Stepwise mutation of a minibinder against lipoprotein NlpI

The target is lipoprotein NlpI from Bacteroidota, and the sequence used may represent one domain of it. The binding site is largely helical, with a patch of aromatic and aliphatic side chains, several polar residues and a charged loop.

Target sequence: MRYFFTLFAIVFLLTSCNNKEDRSSKLIRDGIQKLYAAEFEEAMEIFQKSAKLNPKNPEAWFYIGAMYQNKQDFNTAIEYYSKAIDLKNDYADAYYNRGQCWFYLGDRNNSCDDWLLAENYGRENLNELLDKCN

Starting minibinder, 76 residues: MSDDFKIEPSAYKKGDLAEFSARVFKRDPEDPDKWELVADYSFYPPGVSDDELKELLEEFAKNLLKKYIEKEEAEE

Predicted structure:
């Protein structure tokens, strides 16, 4: 009885997650269109809705972090970029942006560690930044 | 009025990885040779072709600069 009910709940949650993944991804695309229009408050609301609908979508957390970085709230941005990285550990752009946040906070060690990880995961054109780490 | 703001847009793309960024500066009202960074924005649009890159970057930069100019005028 207990194992049957638990397995049924897991299957139901997985099927619901697939539907939520599709809607979450559509919300990310909608938010990106608002970014092109420089409508940042609307974009933030859409990204927050995406993260609420599917908390396992790393892009939703990444874009929320980017909105806080745009407000120069670097500590909060780091928290959200770190969430995106926990969900996708090779997320080069999240490492790069988190490194920039650390740089603005004056933490050169964390900044340079994140920029190196961004390069390792495929982000190019970091030579000038990484030279400043030496 | 538009002399009080400047923008430094850039785009980076390798394969499917694209970054659009822009830095908006406002002229310091007390020192006209000094610029204050007022926005440093990046986003990572998927599916941007090489043909679209310049036009989309210019669209983003134009909208961003317009937003800061309108914000300044509304606060006056």
């Amino acid at each position: 009885m207990r194992y049957f009910f638990t397995l049924f709940a897991i299957v139901f949650l997985l099927t619901s997650c697939n539907n939520k993944e599709d809607r979450s991804s559509k919300l990310i695309r909608d938010g990106i269109q608002k970014l092109y229009a420089a409508e940042f408050e609307e974009a933030m609301e859409i990204f927050q809705k995406s993260a609420k609908l599917n908390p396992k979508n790393p892009e939703a957390w990444f874009y929320i972090g980017a909105m806080y970085q745009n407000k120069q709230d670097f500590n909060t941005a780091i928290e959200y970029y770190s969430k995106a990285i926990d969900l996708k550990n090779d997320y080069a752009d999240a490492y790069y942006n988190r490194g920039q946040c650390w740089f603005y906070l004056g933490d050169r060690n964390n900044s340079c560690d994140d920029w190196l990880l961004a390069e390792n995961y495929g982000r190019e054109n970091l030579n000038e930044l990484l030279d400043k780490c030496n | 009025m538009s002399d009080d703001f400047k923008i430094e847009p850039s785009a980076y793309k390798k394969g499917d990885l694209a970054e659009f960024s822009a830095r908006v500066f406002k002229r310091d009202p007390e020192d006209p040779d000094k610029w204050e960074l007022v926005a440093d924005y990046s986003f990572y649009p998927p599916g941007v072709s090489d043909d679209e890159l310049k036009e989309l970057l210019e669209e983003f930069a134009k909208n961003l600069l317009k937003k800061y100019i309108e914000k300044e005028e509304a606060e006056e």

In the starting model, the binder's first two strands reach the target loop at Arg123 and Glu124, its third strand lies along the target helices, and its own helix covers target Tyr36 to Phe40. All structures and binding outcomes here are computational estimates, and none has been measured. Mutations are always in the binder, and each variant is compared with the reference, the best design up to that point.

The first variant has valine in place of Tyr44, a third-strand residue that contacts target Phe62, Asp93 and Asn97 and hydrogen-bonds to target Asn97 and, through its backbone, Tyr63. In our computational screen, this mutation is predicted to weaken binding. No reliable bound structure emerges, but the smaller side chain may give up contacts that nothing else in this design replaces.

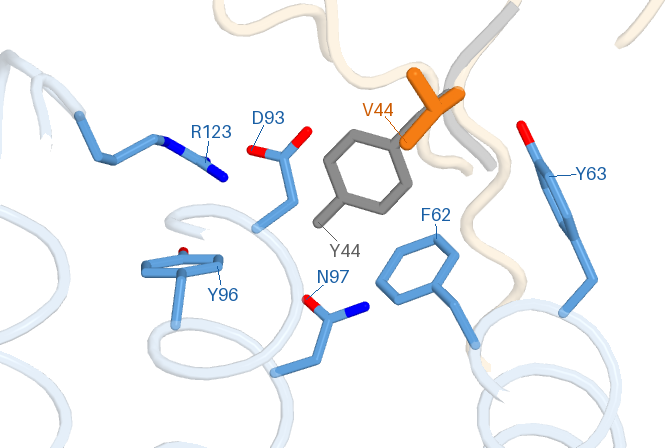
Valine (orange) in place of Tyr44 (gray), overlaid on the reference pose, with target Phe62, Tyr63, Asp93 and Asn97 (blue). Each close-up shows one of several predicted models, with close polar atoms joined by dashes; only those that persist from model to model count as bonds in the text.

The next variant combines isoleucine in place of Lys14, tyrosine in place of Glu19 and tyrosine in place of Ser42. The first two original residues form salt bridges with target Glu124 and Arg123, respectively, while the serine grazes target Ala66. The prediction flags this combination as probably looser than the reference. Its placement is uncertain, and the loss cannot be assigned to any one mutation.

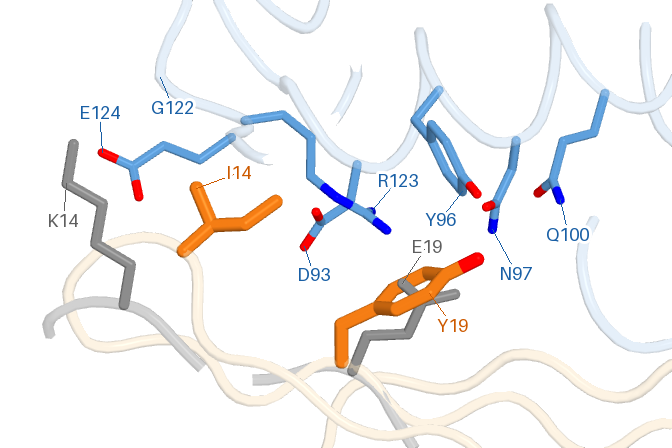
Isoleucine in place of Lys14 and tyrosine in place of Glu19, overlaid on the reference pose near target Arg123 and Glu124.

Leucine is then placed in the third strand instead of Asp40, which hydrogen-bonds to target Tyr104. With this mutation, predicted affinity is roughly preserved, and the reference stands. The leucine rests against the same tyrosine, and binder Phe60 gains contact with target Leu35. A tyrosine offers both a hydroxyl and a ring, so nonpolar packing may compensate for the lost bond.

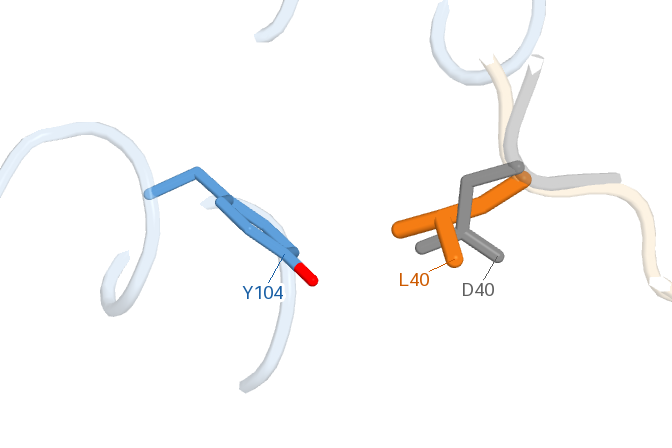
Leucine in place of Asp40, beside target Tyr104.

Another variant carries histidine in place of Tyr12, leucine in place of Tyr41 and phenylalanine in place of Pro45. The original residues contact, respectively, the target loop from Arg123 to Asn125, target Phe40 and Asn70, and target Tyr36. If the binder takes on these mutations, its engagement is expected to be impaired. The complex cannot be modelled with confidence; shrinking either tyrosine or adding bulk at the proline could be responsible.

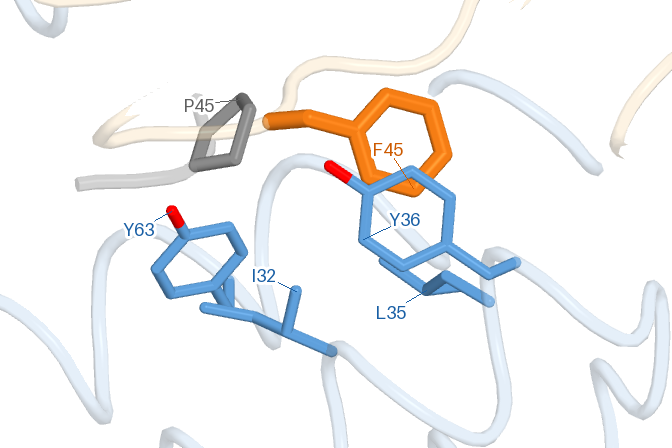
Phenylalanine in place of Pro45, with target Ile32, Leu35, Tyr36 and Tyr63.

Isoleucine in place of Pro46 alters a third-strand residue that lies against target Ile32. For this mutation, predicted binding is lower. There is no dependable set of new contacts to explain the result, although hydrophobic character alone seems insufficient to replace the proline.

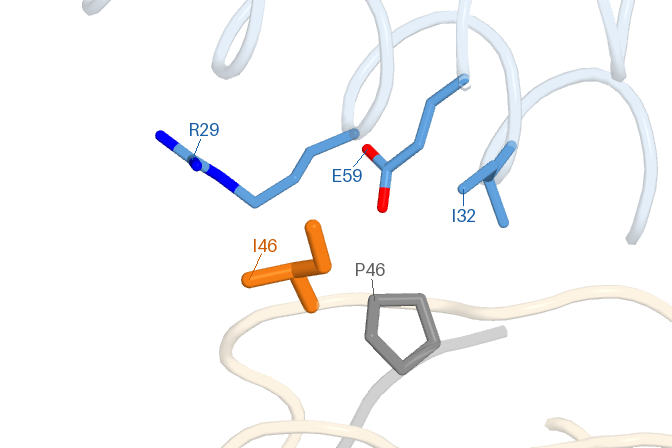
Isoleucine in place of Pro46, with target Arg29, Ile32 and Glu59.

The following variant has asparagine in place of Phe20, valine in place of Leu56 and leucine in place of Asn63. The first two original residues touch target Tyr36, while the third hydrogen-bonds to its backbone and contacts target Ala37. Against the reference, the mutations are predicted to make a poorer binder. No clear binding mode is found. All three disturb the surroundings of one target tyrosine, suggesting that this cluster matters as a group.

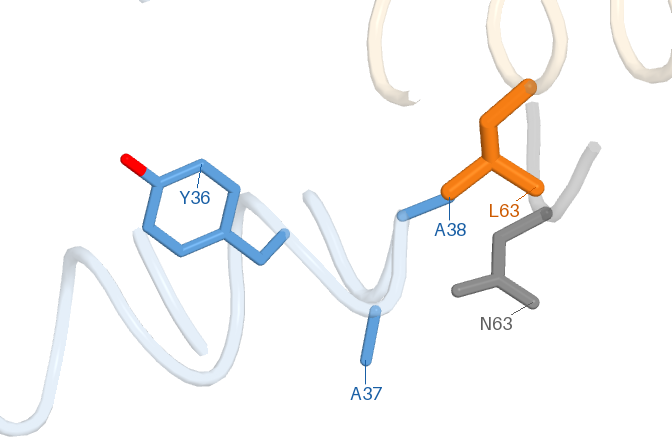
Leucine in place of Asn63, with target Tyr36, Ala37 and Ala38.

Tyrosine in place of Glu19 is next tested alone, changing the second-strand partner of target Arg123. The screen predicts weaker binding. The new geometry is uncertain, but a neutral tyrosine cannot keep the salt bridge, a loss that may also have contributed to the earlier combination containing this mutation.

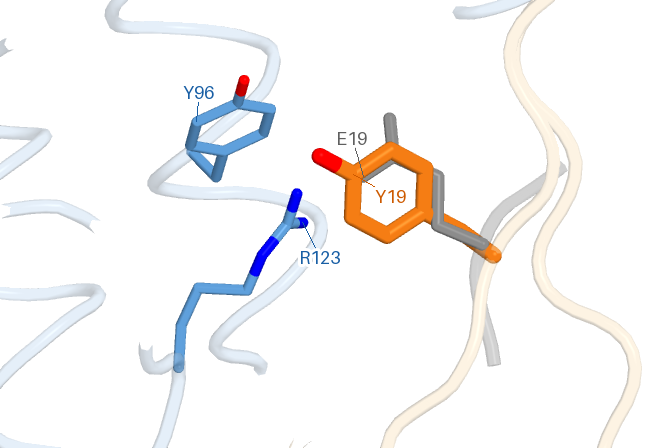
Tyrosine in place of Glu19, overlaid on the reference pose near target Tyr96 and Arg123.

Arginine in place of Lys6, glutamine in place of Lys14 and proline in place of Tyr44 come together. Binder Lys6 has no persistent contact, Lys14 pairs with target Glu124, and Tyr44 sits against target Phe62, Asp93 and Asn97. Modelled binding is probably indistinguishable from that of the reference, which is retained. The arginine finds no partner, the glutamine brushes target Asn125, and the proline touches only target Phe62. Binder Phe43 trades target Ile32 and Tyr36 for Asn70, and binder Pro45 also leaves that tyrosine. A ring as large as tyrosine thus seems dispensable at position 44 here, though opposing effects may cancel.

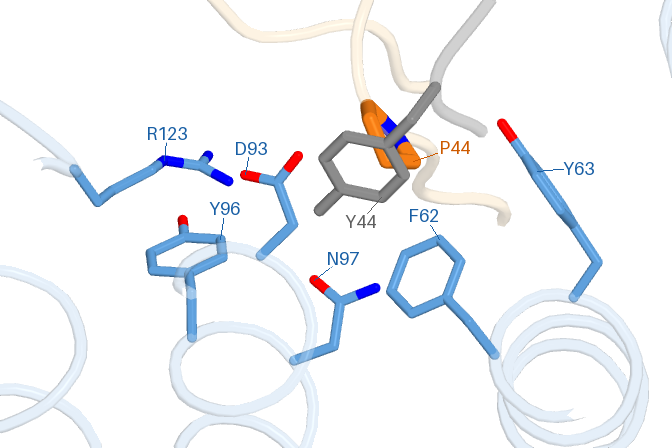
Proline in place of Tyr44, with target Phe62, Tyr63, Asp93 and Asn97.

Glutamate in place of Lys67 changes a helix residue that lies on target Ala38 and Phe40 and forms a salt bridge with target Glu39. Where this mutation is made, computed affinity slips. The model gives no trustworthy pose, but repulsion between the two glutamates is a plausible contributor.

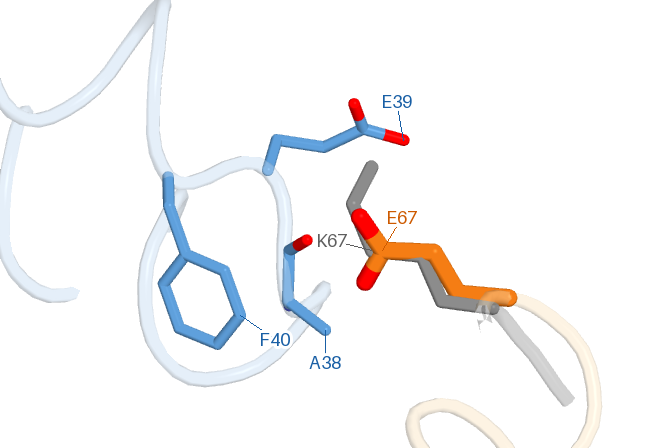
Glutamate in place of Lys67, overlaid on the reference pose near target Ala38, Glu39 and Phe40.

Leucine in place of Lys67 presents a nonpolar side chain to the same target residues. Engagement is predicted to be impaired, and the bound arrangement is again unresolved. Repulsion cannot explain this case, so leucine may forfeit the salt bridge without adding enough packing in return.

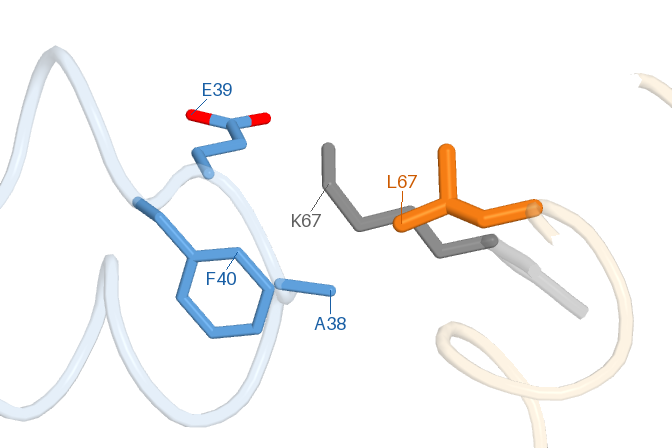
Leucine in place of Lys67, with target Ala38, Glu39 and Phe40.

Glutamine in place of Lys14 is now tested alone, at the first-strand position that forms a salt bridge with target Glu124. Predicted binding is higher, and this variant becomes the reference. The glutamine still lies against target Glu124. Binder Leu17 gains contact with target Asp93 and the binder Ser42 backbone bonds to target Asn70, while binder Phe43 and Tyr44 lose target Ile32 and Asp93, respectively. A shorter, neutral polar side chain may let the strands settle more favorably.

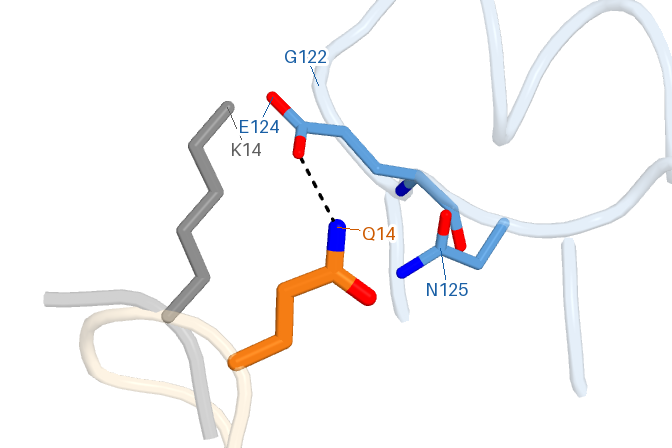
Glutamine in place of Lys14, with target Gly122, Glu124 and Asn125.

On this background come asparagine in place of Pro45, glutamate in place of Asp51 and tyrosine in place of Lys67. The proline touches target Tyr36, the aspartate has no lasting contact, and the lysine now only skims target Ala38 and Phe40. The mutations are predicted to leave binding about unchanged and are not carried forward. Binder Asn45 touches target Ile32 and hydrogen-bonds to target Tyr36, binder Tyr67 covers target Ala38 and Phe40, and the glutamate stays free. Binder Tyr12 and Gln14 gain bonds to the target loop, but binder Leu17, Pro46 and Phe60 lose packing, which may offset the gains.

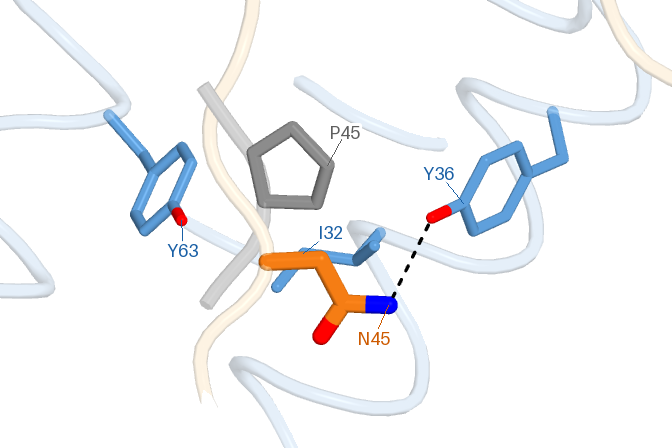
Asparagine in place of Pro45, with target Ile32, Tyr36 and Tyr63.

The next variant has lysine in place of Gln14, phenylalanine in place of Leu56 and methionine in place of Leu64. These positions contact, respectively, target Glu124, target Tyr36, and target Ala38 and Phe40. In the screen, the combination is predicted to weaken binding greatly. No credible pose is obtained. Reversing the favorable glutamine mutation probably contributes, and the reshaped helix side chains may also fit poorly.

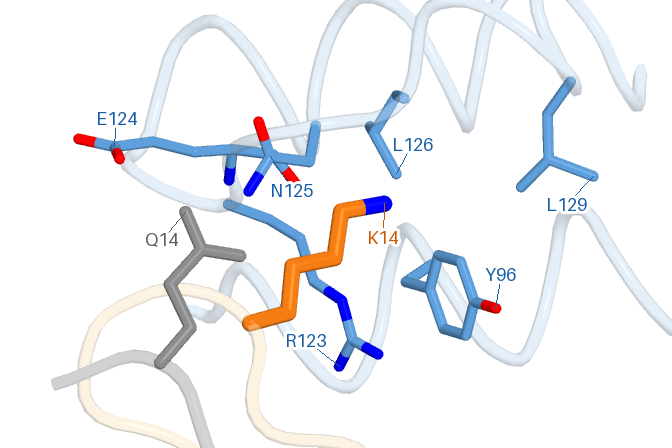
Lysine in place of Gln14, overlaid on the reference pose near target Arg123, Glu124 and Asn125.

Arginine in place of Pro46, glutamate in place of Lys54 and tyrosine in place of Lys67 are then combined. The proline contacts target Ile32, binder Lys54 has no regular partner, and binder Lys67 lightly touches target Ala38 and Phe40. The prediction flags this variant as probably tighter, and it becomes the reference. Of the new residues, only the tyrosine makes a consistent contact, with target Phe40. Binder Leu37 and Asp40 engage target Tyr104 and the binder Val38 backbone bonds to target Gln72, while binder Leu17, Ser42 and Tyr44 lose contacts. Aromatic packing may help, but the same tyrosine appeared in a neutral combination, so it cannot be credited alone.

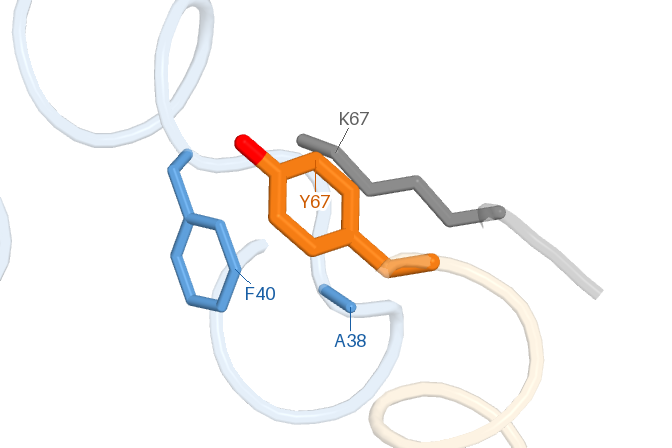
Tyrosine in place of Lys67, with target Ala38 and Phe40.

A third-strand variant has leucine in place of Asp40, valine in place of Tyr44 and aspartate in place of Pro45. In the reference, binder Asp40 bonds to target Tyr104, binder Tyr44 contacts target Phe62 and Asp93 and bonds to target Tyr63 and Arg123, and the proline grazes target Ile32, Tyr36 and Tyr63. With these mutations, predicted affinity climbs sharply, and all three are carried forward.

Binder Asp45 forms a salt bridge with target Arg29, lies against target Ile32 and Tyr36, and hydrogen-bonds to the latter. The valine fits against target Phe62 and Tyr63 and keeps the backbone bond, whereas the leucine only brushes target Asn70 and Tyr104. Binder Tyr12 and Gln14 gain bonds to the target loop as binder Leu37, Val38 and Ser42 lose contacts. Since the leucine alone was neutral and the valine alone unfavorable in the starting design, the aspartate is an attractive explanation, but it is never isolated and the background has also changed.

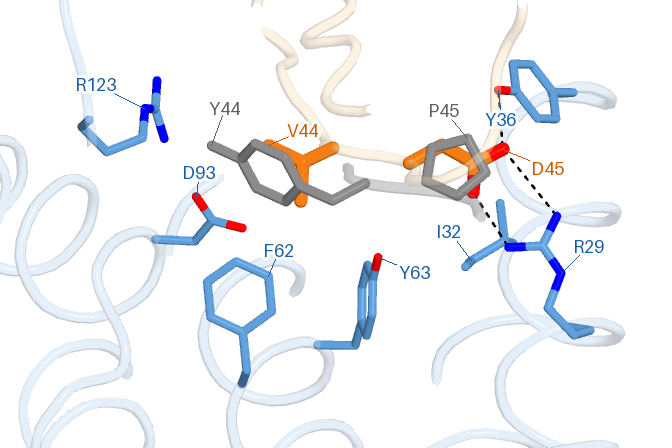
Valine in place of Tyr44 and aspartate in place of Pro45, with target Arg29, Ile32, Tyr36, Phe62 and Tyr63.

Asparagine in place of Asp31, alanine in place of Glu52 and glycine in place of Ala61 affect one loop and two helix positions, none in sustained contact with the target. Engagement is expected to be about preserved, and the reference stays. The new residues also remain off the interface, which probably explains the result.

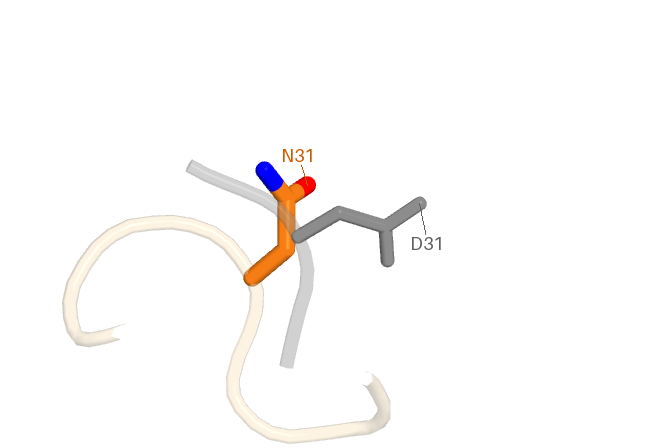
Asparagine in place of Asp31, with no target residue close enough to draw.

Arginine in place of Lys6, proline in place of Ser49 and alanine in place of Glu72 alter strand, loop and helix positions that lack stable target contacts. Predicted binding is essentially steady, and the mutations are not kept. None gains a partner, suggesting that these positions matter little to recognition.

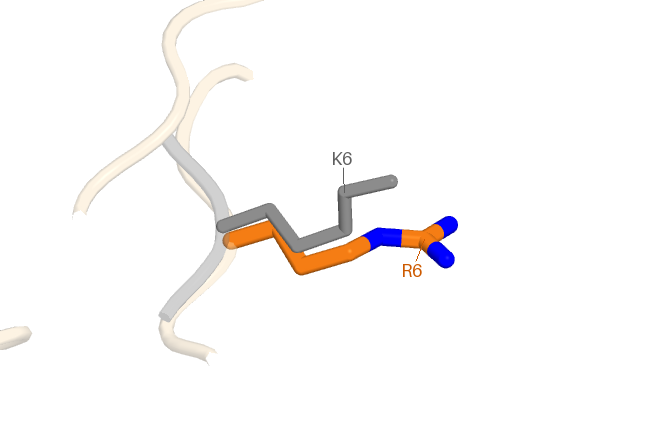
Arginine in place of Lys6, with no target residue near enough to show.

The best design overall carries Gln14, Leu40, Val44, Asp45, Arg46, Glu54 and Tyr67. It is predicted to bind far better than the starting design, and its interface is modelled with confidence.

Final sequence: MSDDFKIEPSAYKQGDLAEFSARVFKRDPEDPDKWELVALYSFVDRGVSDDELEELLEEFAKNLLKYYIEKEEAEE

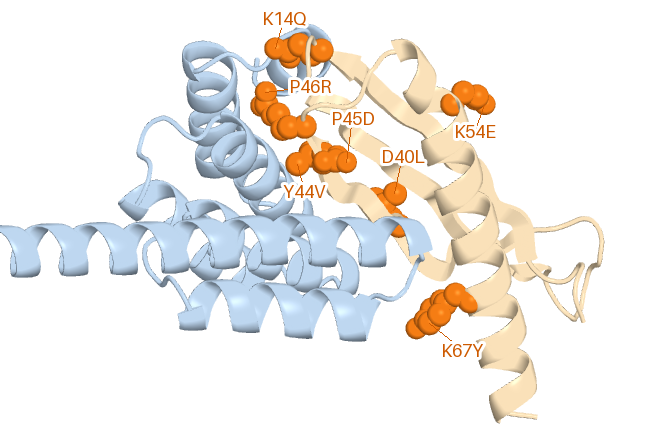
The final complex, with the target pale blue, the binder pale orange and side chains that differ from the start as orange spheres.

The predictions favor a binder that surrounds target Tyr36 and Phe40 with aromatic and aliphatic side chains, here Phe20, Tyr41, Phe43, Leu56, Phe60, Leu64 and Tyr67, with binder Asn63 bonding to the target backbone. At the target loop, they favor an acid at binder position 19 for target Arg123 and a neutral amide at position 14, alongside hydrogen bonds from binder Tyr12. In the third strand, the favored combination has a compact valine at 44 against target Phe62 and Tyr63, an acid at 45 facing target Arg29, and an arginine at 46 that pairs with target Asp93 in the final model. Binder position 40 accepts either aspartate or leucine.

The predictions disfavor tyrosine at binder position 19, isoleucine at 46, glutamate or leucine at 67, and the tested combinations that rework the hydrophobic cover of target Tyr36 and Phe40. Valine at 44 is disfavored alone in the starting design yet belongs to the best one, so that position is best judged together with its neighbors.